Target, a SAM domain-containing protein from Caenorhabditis: MDQPQLHKPREPLKVGPRGGKVYTPPGKGMDIRKWNKEDVDMWMTCFLRPDMYPNTYLATTKQQIDGETLYWMVKEPQKDIHQVLQIPFLSYRVMMRNAAAVINKHTEVTFQKNWAKFRARRNRST

Starting design, a 63-residue minibinder: VSDEDIKRALEILKEIADENGVFYSDLVEDVMKELKNLDIRDAKELEKRVVTIAYRVVKRFKR

Predicted complex (target, then binder):
């Protein structure tokens, strides 16, 4: 009989690309540009598996990437930026895929919210 | 214009983005900016505007 809850690390929001949910840092929304470097580090634990690959995780967190930097890495990808930042290539690929998913979801939610506001304005004008 | 109409618009934008190799989020954001300035009356007009704006935006990205 295992005791799975005793030493459970802090975990970000439950995620899955199929369910329309994404990984986010604890206590943060999907606006990736508002994440600080600690938020990004916590977010990366969801897919970099520091328990299994501690050297890969440490090499990546050493670069102190915050949300603004992560955002622009996705939006304006530069050739060989992973080499410049000394991030393992597979970590870089997974980070970019997961960051793009967060950005896409945030944009969809924002679009839906703005449309709800447009409907509210039209109803008032009658 | 219902939530389902909005979901259909987002699906159309995803297809256009994939078809043309542009970032889905960039396409949606630019389309949204132009839609904010329009008085869209119903679902038919929403879909028409979304498609028209999306293809214009895509051309801008491909220059």
């Amino acid at each position: 009989m295992d005791q799975p809850q005793l030493h459970k690390p802090r975990e970000p929001l439950k995620v899955g690309p199929r369910g329309g949910k994404v990984y986010t840092p604890p206590g943060k929304g999907m606006d990736i540009r508002k994440w600080n470097k600690e938020d990004v580090d916590m977010w990366m634990t969801c897919f970099l598996r520091p328990d299994m690959y501690p050297n890969t995780y440490l090499a990546t967190t050493k670069q102190q990437i915050d949300g603004e930097t992560l955002y622009w890495m996705v939006k304006e990808p530069q050739k060989d930026i992973h080499q410049v930042l000394q991030i393992p290539f597979l970590s870089y690929r997974v980070m970019m895929r997961n960051a793009a998913a967060v950005i896409n979801k945030h944009t969809e939610v924002t679009f839906q919210k703005n449309w709800a506001k447009f409907r509210a304005r039209r109803n008032r004008s009658t | 214009v219902s939530d389902e109409d909005i979901k259909r618009a987002l699906e159309i934008l995803k297809e256009i983005a994939d078809e043309n190799g542009v970032f889905y989020s960039d396409l949606v954001e630019d389309v949204m900016k132009e839609l904010k300035n329009l008085d869209i009356r119903d679902a038919k007009e929403l879909e028409k505007r979304v498609v028209t704006i999306a293809y214009r935006v895509v051309k801008r990205f491909k220059r």

The site was a helical surface of the target, with aromatic F111, W115 and F118 flanked by polar residues including K75, E108 and R119. The binder met it mainly through its first two helices and neighboring loops. All structures and outcomes were computed, and none was checked by experiment. Each mutant was built on the best design so far, the baseline.

The first mutant was I6L/E29Q. In helix 1, I6 had packed against target F111, Q112 and W115; in helix 2, E29 had only grazed target T107. Its predicted hold on the target was far firmer, and it became the baseline. L6 kept the same partners, while Q29 made no steady contact. Binder F23 gained target Y71, V74 and I103, although binder D3 lost its salt bridge to target R119. Improved packing may explain the gain, but neither mutation was isolated.

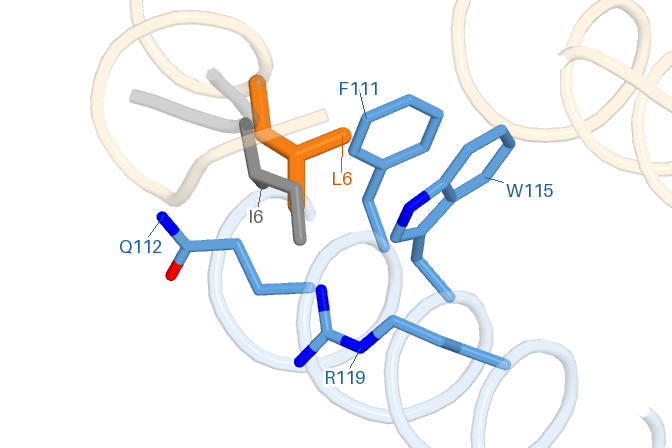
I6L beside target F111, Q112, W115 and R119, with the old side chain gray, the new one orange and target residues blue. The close-ups each come from a single predicted structure, whose polar contacts are dashed; the text counts only contacts that most of the models share.

L6M replaced the new leucine facing target F111, Q112 and W115. The model suggested much lower affinity. M6 retained both aromatic partners but lost Q112, so a flexible, unbranched chain probably fitted less well.

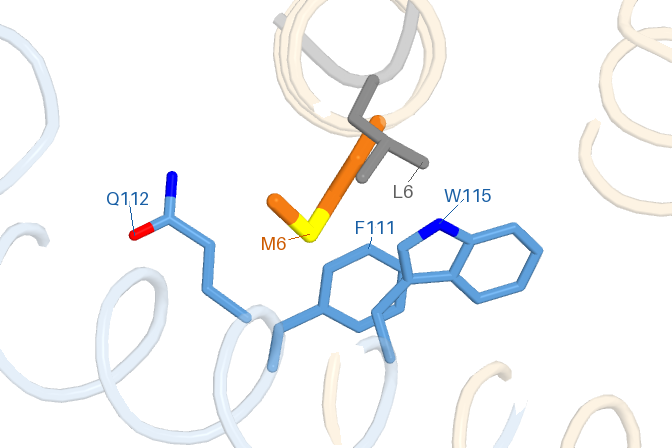
L6M with target F111, Q112 and W115.

In V1L/K14R, the terminal V1 had rested on target W115 and hydrogen-bonded through its backbone to target R119, while K14 in helix 1 had brushed target N104. This mutant was predicted to bind more loosely. The contacts were unchanged and offered no explanation.

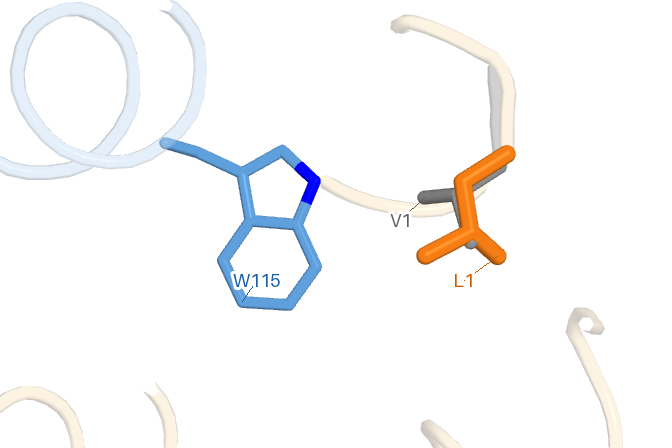
V1L with target W115.

K7Q/D26W altered K7, in helix 1 at the edge of target Q112, and D26, in helix 2 and salt-bridged to target K75. Computed binding was much weaker. Q7 reached target P17, and W26 lay against K75 without complementing its charge. The missing salt bridge was a plausible cause, though not separable from K7Q.

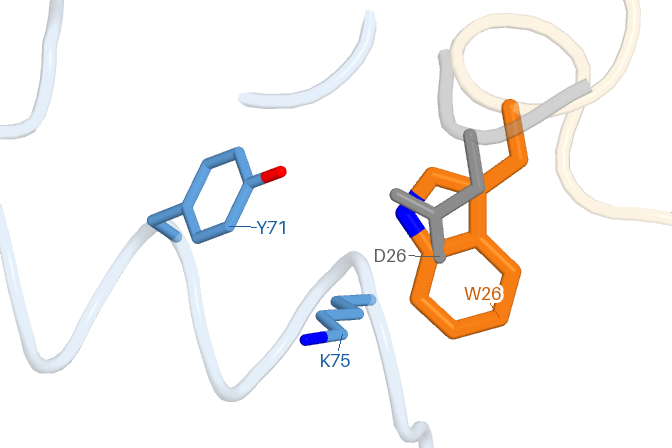
D26W with target Y71 and K75.

S25P replaced a helix 2 serine that had packed against and hydrogen-bonded to target T107. The modelled hold was about as firm as the baseline's, and the mutation was not kept. P25 packed against target I103 and T107, while binder F23 lost I103. Nonpolar contact may have offset the lost hydrogen bond.

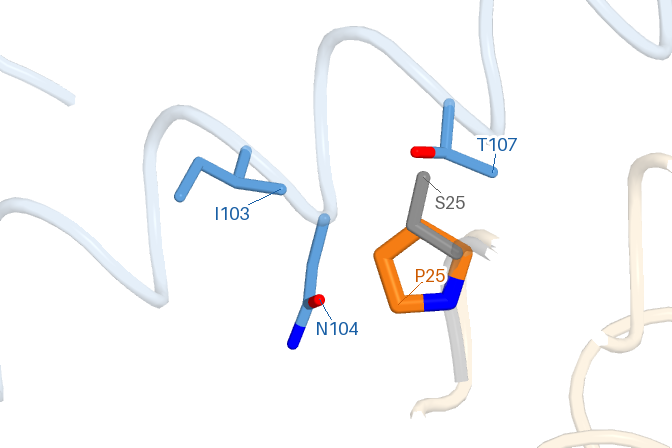
S25P with target I103, N104 and T107.

K7Y put an aromatic ring where lysine had skimmed target Q112. The model left affinity roughly where it was, and K7 stayed. Y7 reached target P17, R18 and Q112, suggesting that extra contact at this rim was worth little.

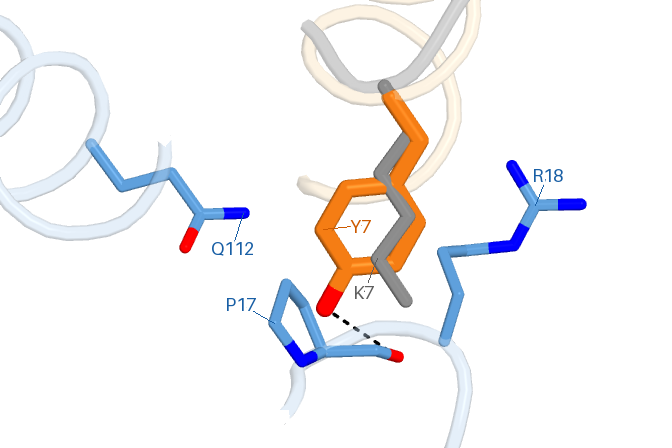
K7Y with target P17, R18 and Q112.

V1N/L6E changed two residues that had lain against target W115, with L6 also touching F111 and Q112. Predicted binding was far looser. N1 made no steady contact, and E6 hydrogen-bonded to Q112 but lost F111. The binder shifted, and its M32, L35 and I40 each lost aromatic contact. Polar groups probably suited this hydrophobic patch poorly.

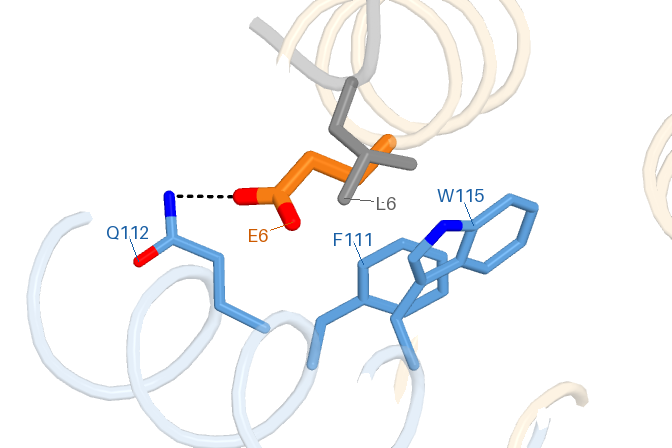
L6E with target F111, Q112 and W115.

K7E/L35F reversed the charge beside target Q112 and enlarged L35, which had packed from helix 2 against target F111 and W115. Much weaker binding was computed. E7 remained peripheral, and F35 added target F118. However, binder L6 lost F111 and binder F23 lost target Y71 and V74. The larger ring may have disturbed the fit, though the charge reversal could also have contributed.

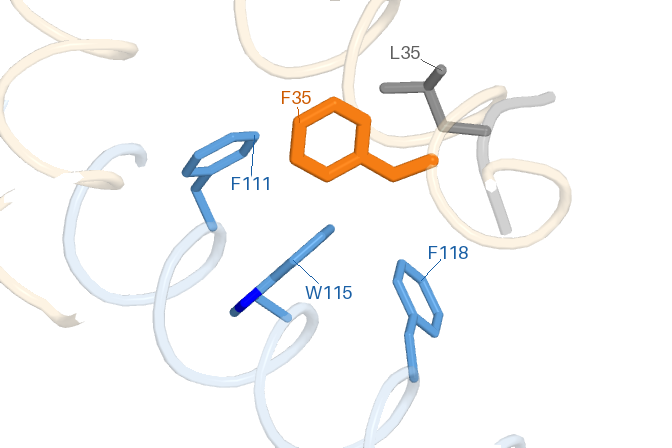
L35F with target F111, W115 and F118.

D26K/L35K placed lysines at the salt bridge to target K75 and at the contact with target F111 and W115. The predicted hold was far looser than the baseline's. No reliable binding geometry emerged. Repulsion from K75, burial of a charge against the aromatic rings, or both could have been responsible.

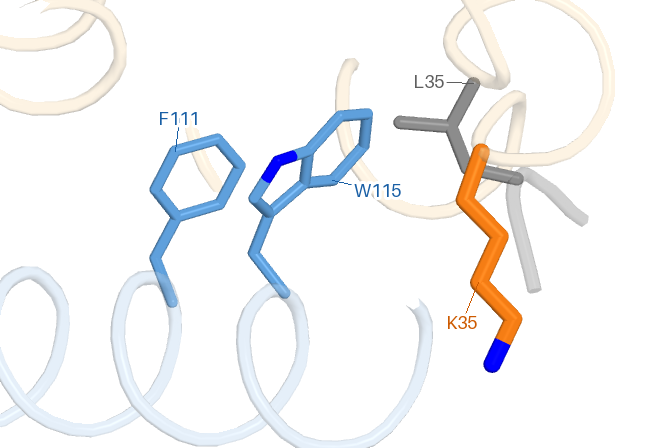
L35K with target F111 and W115.

I40E changed a loop residue that had rested on target W115. The model suggested a large drop in affinity. E40 left W115 and only grazed target R121 and R122. The binder shifted, and its F23 lost target Y71, V74 and I103. Nearby positive charges apparently could not compensate for the lost hydrophobic anchor.

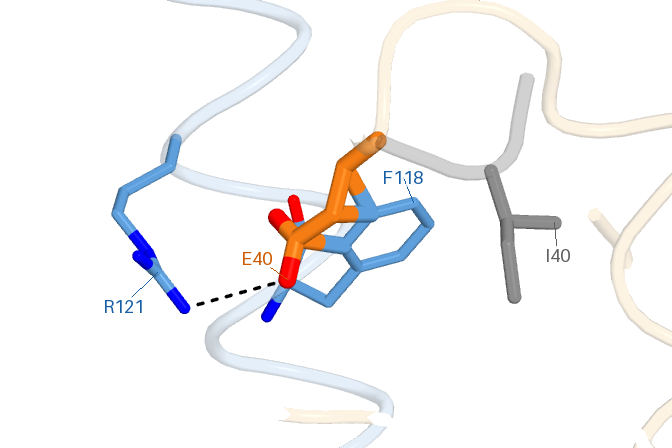
I40E with target F118 and R121, the old binder overlaid on the new pose.

L6F/M32F introduced rings at L6, against target F111, Q112 and W115, and at M32 in helix 2, against target F111, N114 and W115. The pair was predicted to bind far more loosely. F6 kept its partners, but F32 retained only F111. Binder L35 lost F111, and binder I40 and L46 lost W115. The added bulk probably crowded the surrounding side chains off the target.

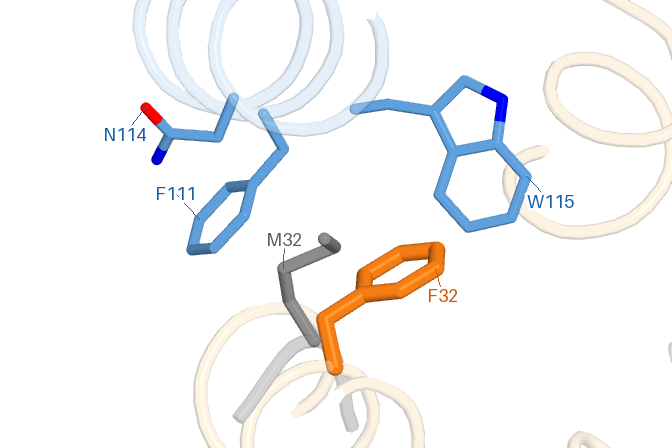
M32F with target F111, N114 and W115.

In Y24R/D39T, the helix 2 tyrosine had packed against target N104 and E108 and hydrogen-bonded to the latter, while D39 in a loop had lightly touched target R122. Computed binding was much weaker. The complex could not be placed with confidence, leaving the cause uncertain. Arginine could in principle pair with E108, but may not have replaced the ring's packing.

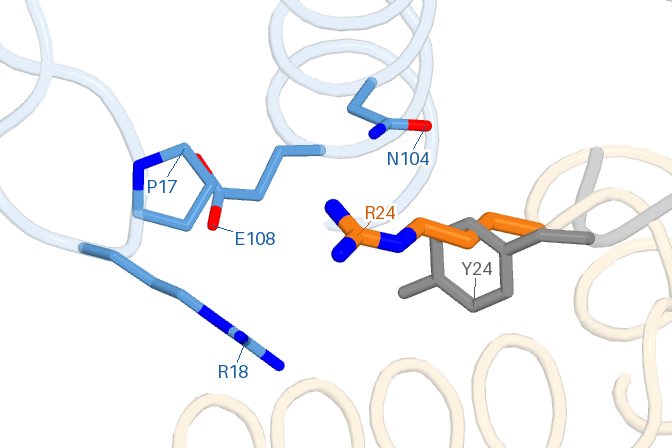
Y24R with target P17, R18, N104 and E108.

F23D replaced the loop phenylalanine lying against target Y71, V74, K75 and I103. The modelled hold was far looser. D23 made only marginal contact with K75, suggesting that this largely nonpolar patch needed hydrophobic cover more than an opposing charge.

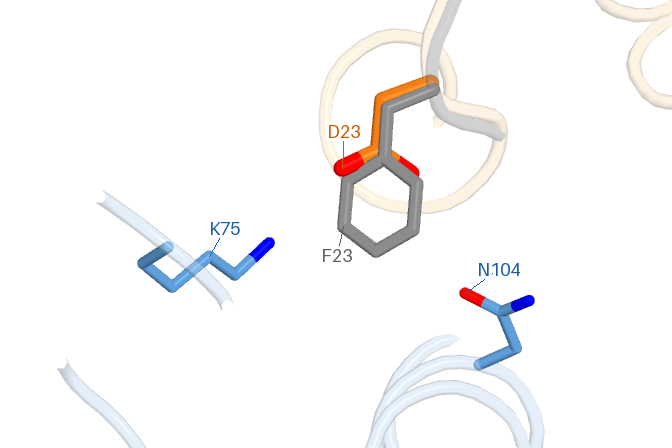
F23D with target K75 and N104, the old binder overlaid on the new pose.

V1L/F23S enlarged the valine on target W115 and removed the ring from the patch around target Y71 and V74. The model put affinity far below the baseline's. It gave no dependable pose. This agreed with a need for hydrophobic bulk at position 23, although V1L had also appeared in another mutant predicted to bind less well.

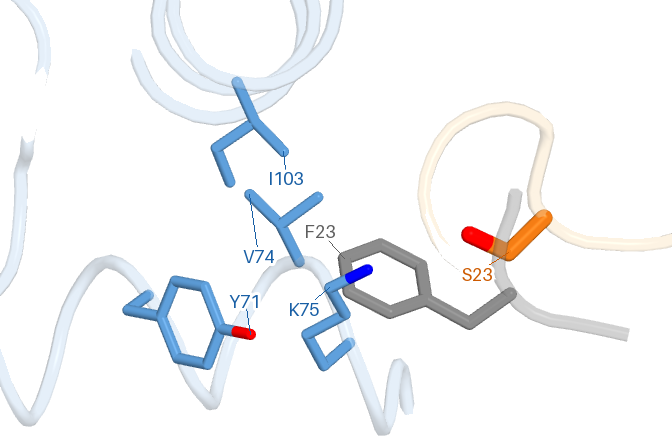
F23S with target Y71, V74, K75 and I103.

R63Q neutralized the binder's C-terminal side chain, which had no steady target contact. It was predicted to bind more tightly and became the baseline. Q63 likewise made no steady contact, and binder F23 lost target I103, so the contacts did not explain the gain.

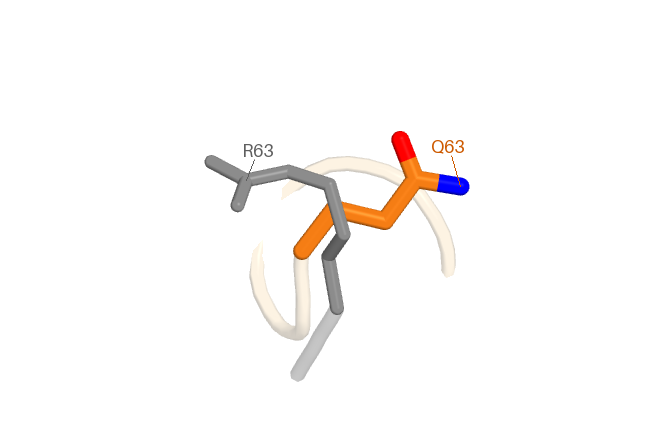
R63Q, with no target residue close enough to draw.

E4W replaced a helix 1 glutamate that had no lasting contact with the target. Computed binding was essentially unaltered, and E4 was retained. W4 found no steady partner either, presumably leaving its large surface unused.

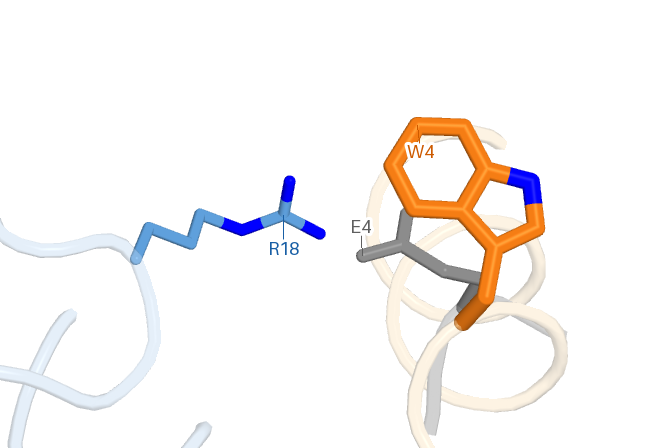
E4W with target R18.

The best design, I6L/E29Q/R63Q, had a confidently modelled interface and was predicted to bind far better than the start: VSDEDLKRALEILKEIADENGVFYSDLVQDVMKELKNLDIRDAKELEKRVVTIAYRVVKRFKQ

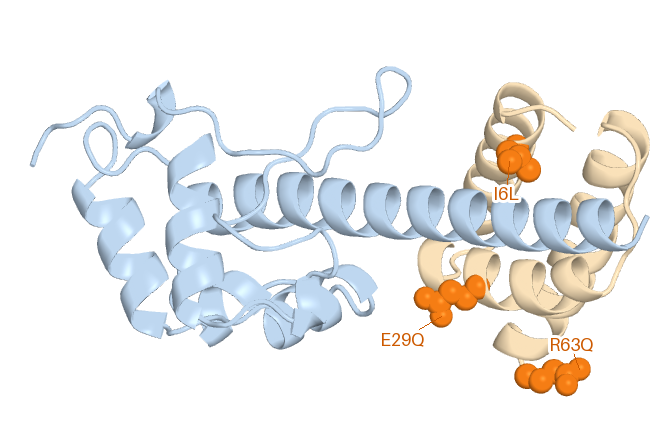
The final complex, with the target pale blue, the binder pale orange and side chains differing from the start as orange spheres.

Overall, the predictions favored aliphatic side chains around target F111 and W115, supplied by binder V1, L6, M32, L35 and I40, with support from L10, V28 and L46. Leucine was preferred to methionine at position 6, and position 40 needed hydrophobic rather than acidic character. Binder F23 provided the favored hydrophobic cover for target Y71, V74 and K75. The best design also paired binder Y24 with target E108, D26 with target K75, and D39 with target R122, although these positions were only changed in double mutants.

Binder positions 4, 7 and 25 tolerated the single mutations tried, without predicted benefit. The predictions argued against small polar residues at position 23 and against charges or larger rings in the aliphatic cluster, with much of that evidence coming from paired mutations. They favored preserving the close fit over adding contacts at its edge.